Design review of a minibinder against a Bacteroidota molybdopterin oxidoreductase

A tryptophan marks the helical site addressed here on molybdopterin oxidoreductase from Bacteroidota. Nearby lie a methionine and a second tryptophan, with charged residues toward the edges. All structures and outcomes below were computed, and remain plausible but untested predictions.

Target sequence, possibly a single domain: MHIGHYIELVHKGHQDLAEALRKVALHHVVEPDIVANCTMLATWSDQLVLDLQPFVDYYGEEKDREPDRMKSILFVKPRTGGMGLLRDLHDLWLMSNEAELCCLVLKMAAMGLGDEALLSACNTMEKQTKRQTAWLLTRIKSAAPQTLIAAE

Starting binder, 75 residues: SMKLVMRLFGIVYILQQKGLTPEEAIEEAKRRLKEQGYSDEQIEEAVATFRRFAEENNGDPQEIFDKIVEEAQKQ

A model of the two together, with the target as the first chain:
Amino acid sequence: MHIGHYIELVHKGHQDLAEALRKVALHHVVEPDIVANCTMLATWSDQLVLDLQPFVDYYGEEKDREPDRMKSILFVKPRTGGMGLLRDLHDLWLMSNEAELCCLVLKMAAMGLGDEALLSACNTMEKQTKRQTAWLLTRIKSAAPQTLIAAE
Amino acid sequence: SMKLVMRLFGIVYILQQKGLTPEEAIEEAKRRLKEQGYSDEQIEEAVATFRRFAEENNGDPQEIFDKIVEEAQKQ
């Protein structure tokens, strides 16, 4: 079964999102709402990673092989200014959307298997990921006019 | 403004994870917002809005978050 591959993709996706949210918070300390809210959203991804671990253990592929997904070093170097923040929010939004889509695919597979525990975890994850995406979009909307009109 | 309400929510959320009671977290958040230059009037309005959303949603932090985002999108 290939379901273990997608469970690992979603699990890794939320690990990466939590890391990225914390790096963005660290890089934009002059934006106190970014610091507070990105830290909060990162804790939600941390919990989803913990929630998925039993399913990674049960369905997961062999752990001694690295996944084919290339490790991203996104957010390692600080972006600066308003344009830097807008780009960081854009990348976070893309990451959260990818996680949301992978979760949907996994949810459909869980329904097909009749695995009620996995389906319940997918439903929780879908709701939480949609919340992350929604806030990121709202913050992009508020940042865009100031950044694209006023900033250099 | 809903941006301030969301910022207050984020501070309160993290402080409660560190073990503060809801009221302790709110008082510390108010102190931090005052240090950042918000007026007492702005802070009390944001706290009042946050408390109303909490009451309407039985204190559920996820539902309170959803309400704040919903209201922010109307503005």

The binder began with helices 1 and 4 against the site. Helix 1 ran from the target's Pro32 and Asp33 toward Met40 and Trp44, while helix 4 reached Trp44, Arg131 and Trp135. Each step made one or more swaps in the baseline, the best design up to that point.

Step 1. With Glu63Tyr, Phe65Trp and Asp66Ser in helix 4, predicted affinity stood far below the baseline. Glu63 and Asp66 had formed salt bridges with the target's Arg131, and Phe65 had nestled among its Met40, Leu41, Trp44, Arg131 and Trp135. The variant could not be placed reliably. Lost charge pairing, the larger ring or both may have been responsible.

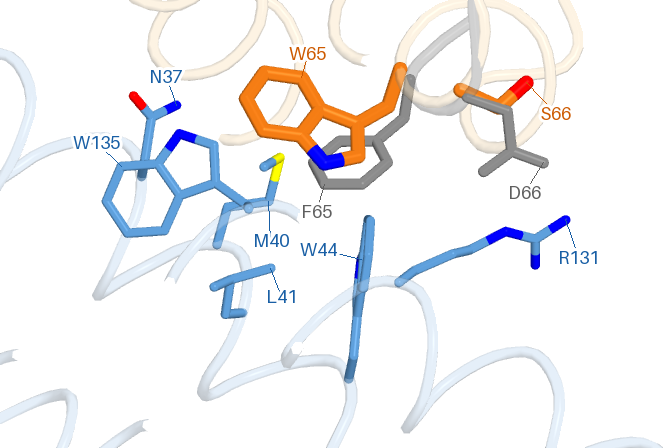
Phe65Trp and Asp66Ser laid onto the earlier pose near Met40, Trp44, Arg131 and Trp135, with old side chains gray, new ones orange and target residues blue. Only one of the repeated predictions is pictured each time, with dashes for its possible hydrogen bonds; some don't hold up in repeat predictions, and the text doesn't count them.

Step 2. The Arg7Lys variant, altered in helix 1, performed better than the baseline in the prediction. Arginine had lain against the target's Pro32 and Asp33, whereas lysine touched only Asp33. The charge was unchanged, so the bulky guanidinium group may have suited this edge poorly. Lys7 was carried forward.

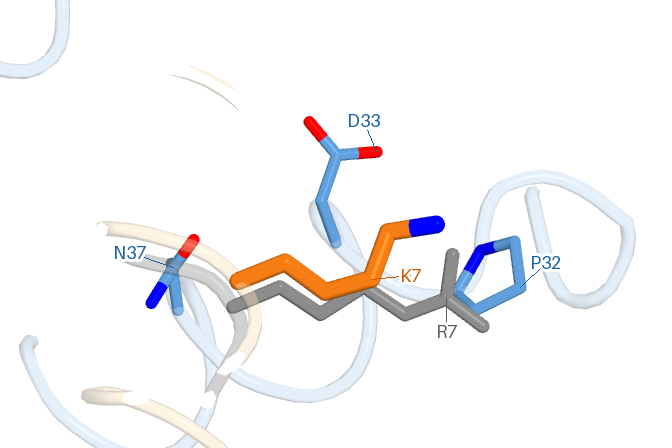
Arg7Lys beside the target's Pro32, Asp33 and Asn37.

Step 3. The computed effect of Gln62Leu and Gln73Ser, both in helix 4, was roughly neutral. Leucine kept glutamine's contacts with the target's Trp44 and Arg131 and added Gln128, while serine gave up a faint touch on Thr138. The binder's Glu63 lost its salt bridge, and Phe65 left the target's Leu41. Gains and losses may have cancelled, and the baseline stayed.

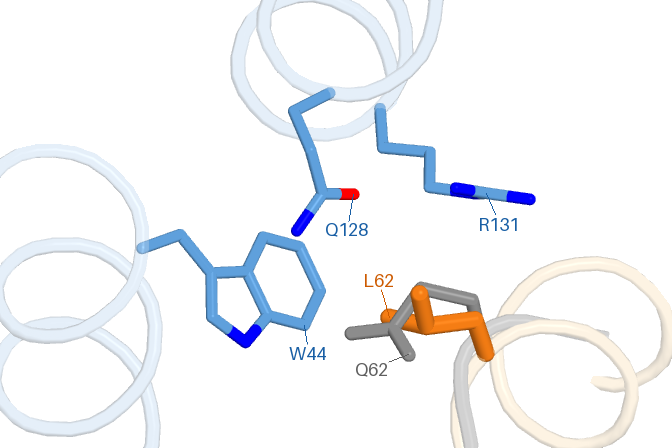
Gln62Leu beside the target's Trp44, Gln128 and Arg131.

Step 4. With Met6Gln and Gln17Lys in helix 1, the modelled interaction was severely undermined. Met6 had rested on the target's Trp135, with a backbone hydrogen bond to Asn37, and glutamine instead hydrogen-bonded to Thr138. Lys17 lost the contact Gln17 had made with the target's Thr43. A polar amide probably served poorly beside a tryptophan ring, though neither swap was tested alone.

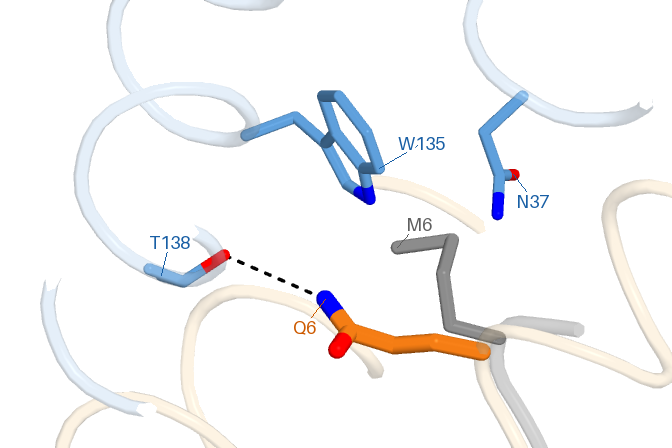
Met6Gln near the target's Asn37, Trp135 and Thr138.

Step 5. After Lys3Ile and Ile14Val in helix 1, predicted affinity rose above the baseline. Lys3 had sat near the target's similarly charged Arg139, whereas isoleucine lay against Ser142. Val14 kept the target's Thr39 and Met40 and added Ala36. The binder's Met6 gained Thr138 and Arg139 as partners, although its Lys7 now approached Arg139 and some contacts elsewhere lapsed. Both swaps were carried forward.

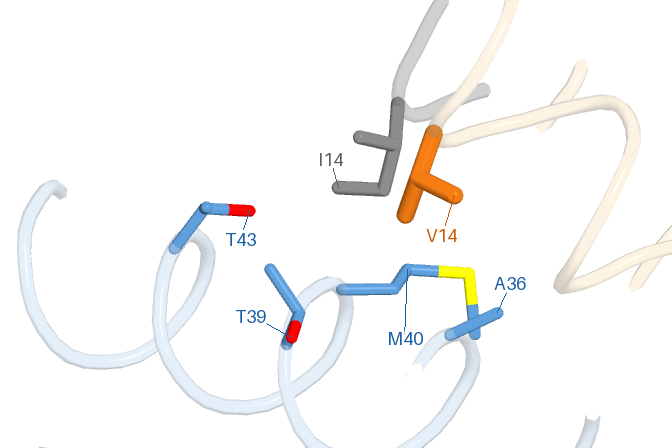
Ile14Val beside the target's Ala36, Thr39, Met40 and Thr43.

Step 6. The Ile3Lys reversion was predicted to perform far worse than the baseline. Position 3 left the target's Ser142 and again placed a positive charge near Arg139, while the binder's Met6 lost its contacts with Thr138 and Arg139. This isolated the value of Ile3, which plausibly lay in avoiding repulsion.

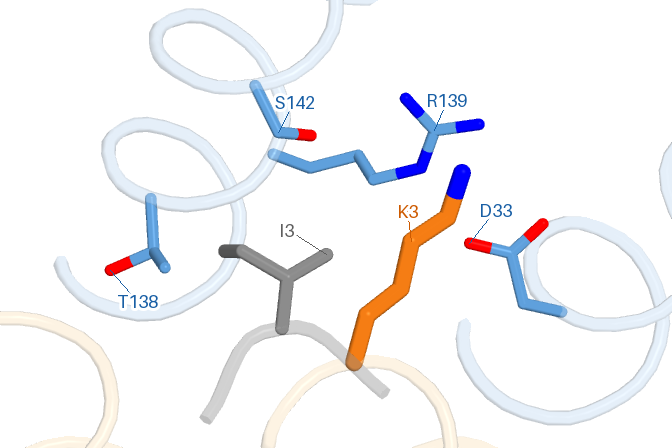
Ile3Lys near the target's Asp33, Thr138, Arg139 and Ser142.

Step 7. The combined effect of Ile3Lys, Gln62Tyr and Gln73Glu on predicted binding was unfavorable. Lys3 again faced the target's Arg139, and Tyr62 lay against Trp44, Gln128 and Arg131 without glutamine's hydrogen bonds to the latter two. Glu73 kept a hydrogen bond to the target's Thr138 and added a salt bridge with Lys141, which may have softened the loss.

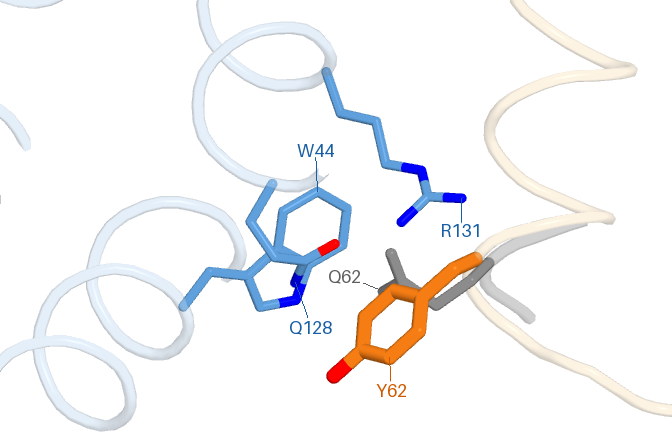
Gln62Tyr beside the target's Trp44, Gln128 and Arg131.

Step 8. Due to Gln62Tyr alone, the modelled interaction was greatly weakened. The ring again replaced hydrogen bonds to the target's Gln128 and Arg131 with surface contact. Across the interface, the binder's Met6 slipped from Thr138 and Arg139. In this background, the ring apparently could not repay those losses.

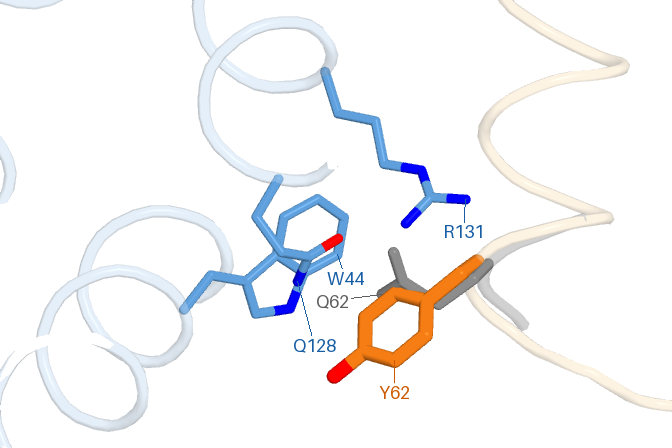
Gln62Tyr with the target's Trp44, Gln128 and Arg131.

Step 9. Following Ile3Asn, Gly10Gln and Phe65Trp, predicted affinity fell far below the baseline. No dependable binding arrangement emerged. Ile3 had touched the target's Ser142, and Gly10 in helix 1 had just grazed Ala36, Asn37 and Met40, perhaps leaving little room for a side chain. Both Trp65 variants lacked a reliable placement, suggesting crowding, but both carried other swaps.

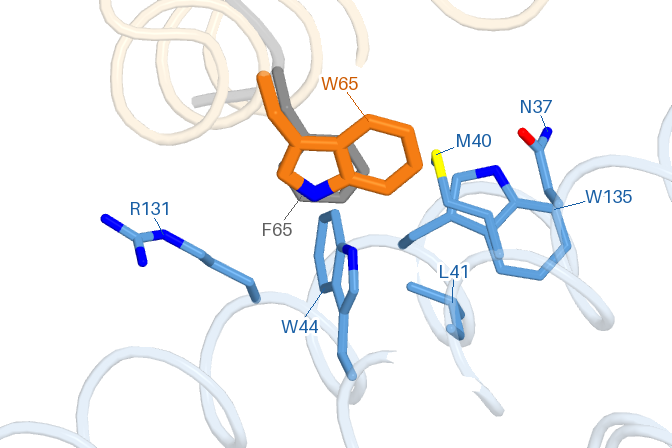
Phe65Trp among the target's Asn37, Met40, Leu41, Trp44, Arg131 and Trp135.

Step 10. The variant with Ile3Met and Gln62Asn fared far worse than the baseline in the prediction. Methionine preserved the contact with the target's Ser142. Asparagine touched only Arg131, losing Trp44 and the hydrogen bonds to Gln128 and Arg131. Its shorter reach seemed the likelier cause, although the swaps were not separated.

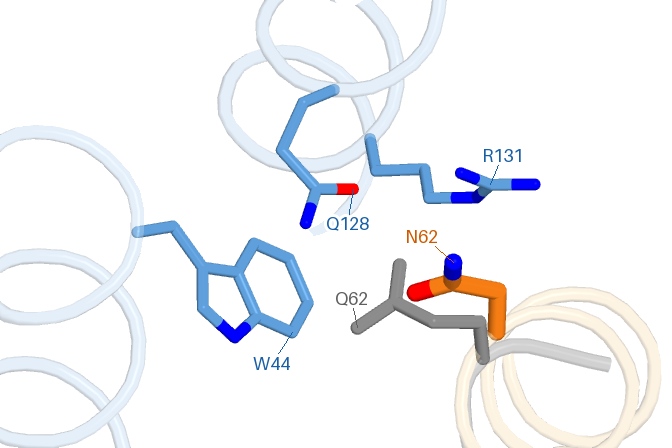
Gln62Asn near the target's Trp44, Gln128 and Arg131.

Step 11. The expected effect of Tyr13Ala in helix 1 and Arg31Lys in helix 2 was strongly unfavorable. Tyr13 had leaned on the target's Met40 and hydrogen-bonded to Trp44, and alanine retained only Met40. Position 31 had no lasting target contact in either form, so the loss of bulk at position 13 was the more probable explanation.

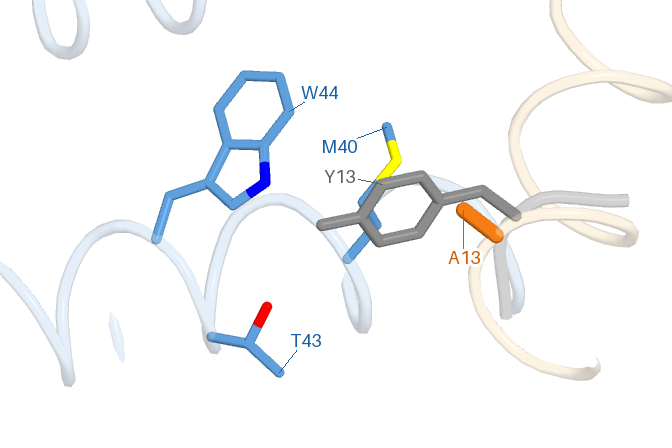
Tyr13Ala near the target's Met40, Thr43 and Trp44.

Step 12. Due to Phe65Val, the computed interaction was badly undermined. Valine still reached the target's Trp44 and Trp135 but lost Met40 and Arg131. Hydrophobic character alone was apparently insufficient, as the small branched side chain could not span the space the phenyl ring had filled.

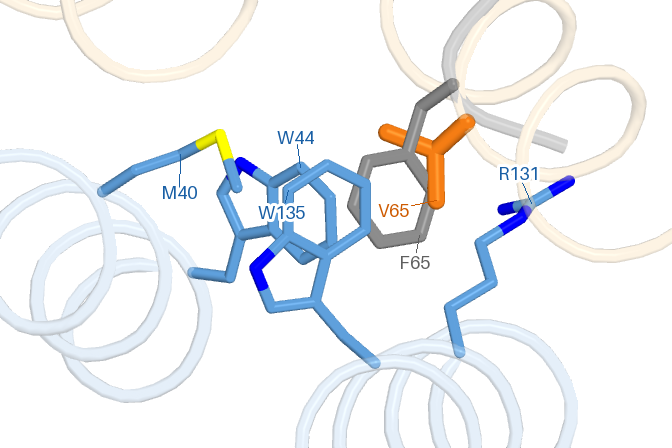
Phe65Val among the target's Met40, Trp44, Arg131 and Trp135.

Step 13. Predicted affinity after Val14Ala stood far below the baseline. Alanine kept the target's Ala36 but no longer met Thr39 or Met40. Isoleucine and valine had each reached both, suggesting that this position needed more than a methyl group.

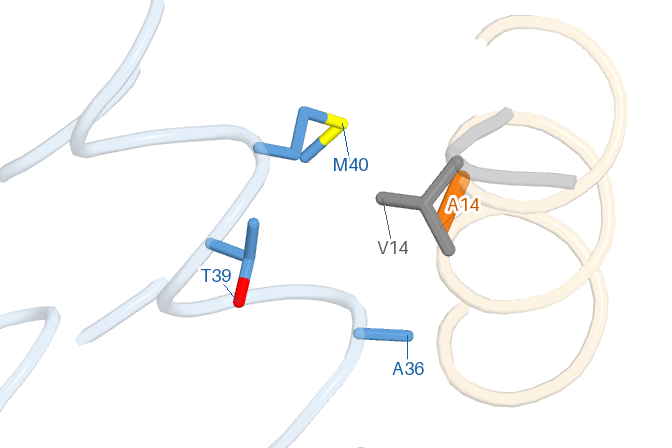
Val14Ala beside the target's Ala36, Thr39 and Met40.

Step 14. The Gln62Phe variant was modelled as performing worse than the baseline. Like tyrosine, phenylalanine lay against the target's Trp44, Gln128 and Arg131 without glutamine's hydrogen bonds. The contacts did not explain why it cost less than tyrosine alone.

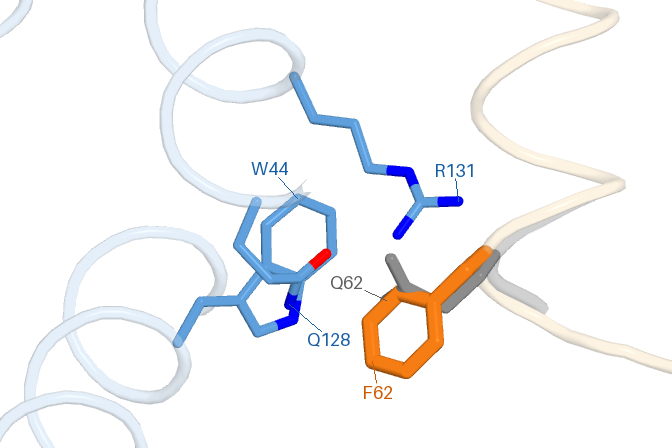
Gln62Phe beside the target's Trp44, Gln128 and Arg131.

Step 15. The joint effect of Lys7Glu, Gln62Tyr and Val69Ile on predicted binding was favorable. Glu7 touched the target's Pro32 and Asp33 and removed a positive charge near Arg139. In helix 4, Ile69 kept the target's Ala134 and added Trp135, while Tyr62 made the same contacts as in earlier steps. The binder's Ile3 moved from Ser142 to Asp33, and its Met6 left Thr138 and Arg139. Since Tyr62 alone had been harmful, the gain presumably came from its companions or from the combination. All three swaps were carried forward.

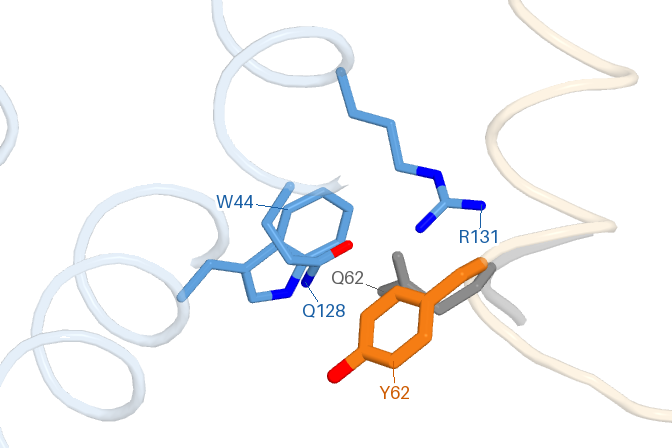
Gln62Tyr next to the target's Trp44, Gln128 and Arg131.

Step 16. With Glu7Arg and the helix 2 swap Gln36Glu, the modelled interaction was sharply weakened. Arg7 kept the target's Pro32 and Asp33 and even formed a salt bridge with Asp33, while the binder's residue 36 stayed against Pro32. The binder's Ile3 lost Asp33. These contacts did not account for so large a drop, although arginine had also trailed lysine in step 2.

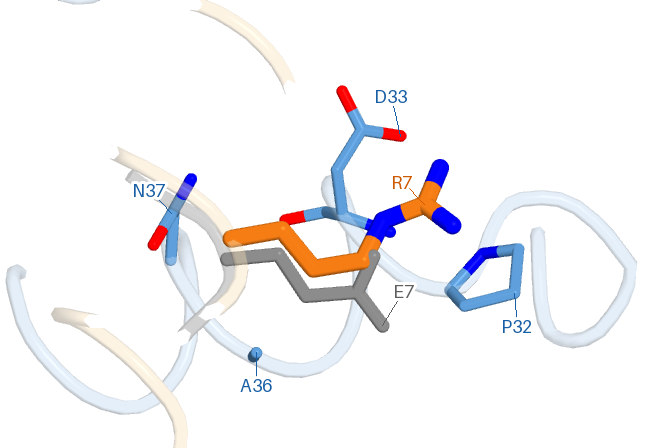
Glu7Arg near the target's Pro32, Asp33, Ala36 and Asn37.

Step 17. After Tyr13Ile, predicted affinity stood about level with the baseline, which was retained. Isoleucine kept the target's Met40 but lost both the contact and the hydrogen bond with Trp44. Taken with the alanine variant, this suggested that bulk beside Met40 mattered more than the hydroxyl.

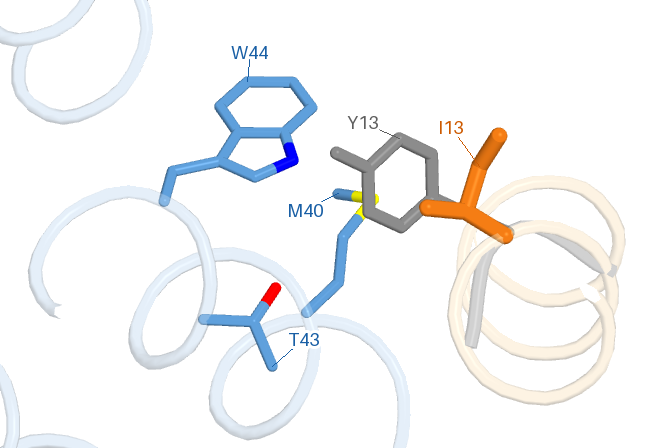
Tyr13Ile near the target's Met40, Thr43 and Trp44.

The best design was that of step 15, which differed from the start by Lys3Ile, Arg7Glu, Ile14Val, Gln62Tyr and Val69Ile. It was predicted to bind far better than the starting design, with a confidently modelled interface.

Final binder: SMILVMELFGIVYVLQQKGLTPEEAIEEAKRRLKEQGYSDEQIEEAVATFRRFAEENNGDPYEIFDKIIEEAQKQ

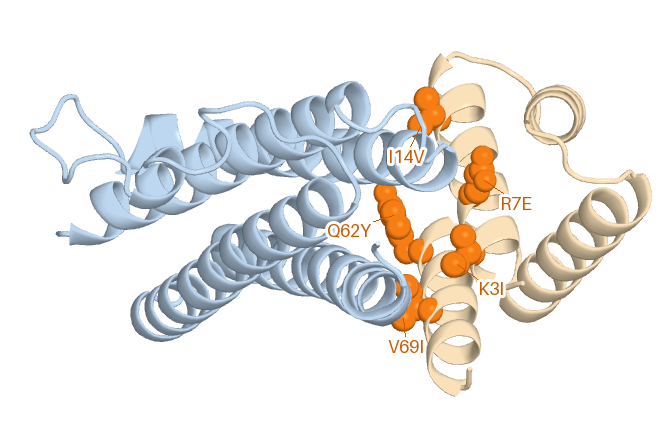
The final complex, with the target pale blue, the binder pale orange and side chains that differ from the start as orange spheres.

Overall, the predictions favored a well-fitted hydrophobic center over the target's Met40, Trp44 and Trp135. On the binder, that meant phenylalanine at 65, a sizeable side chain such as tyrosine or isoleucine at 13, and valine at 14, with Met6 and Ile69 against the target's Trp135 and Phe9 against Met40. Alanine at 13 or 14, valine or tryptophan at 65, and glutamine at 6 or 10 appeared only in much poorer designs, though only Val14Ala and Phe65Val were tested singly.

At the edges, the predictions favored isoleucine at binder position 3 and, within the final combination, glutamate at 7, keeping positive charge away from the target's Arg139. Lysine at 3 and arginine at 7 were disfavored. The best design retained the acidic Glu63 and Asp66 against the target's Arg131. Binder position 62 appeared to need enough length to reach the target's Trp44, and an aromatic ring there was favored only alongside Glu7 and Ile69.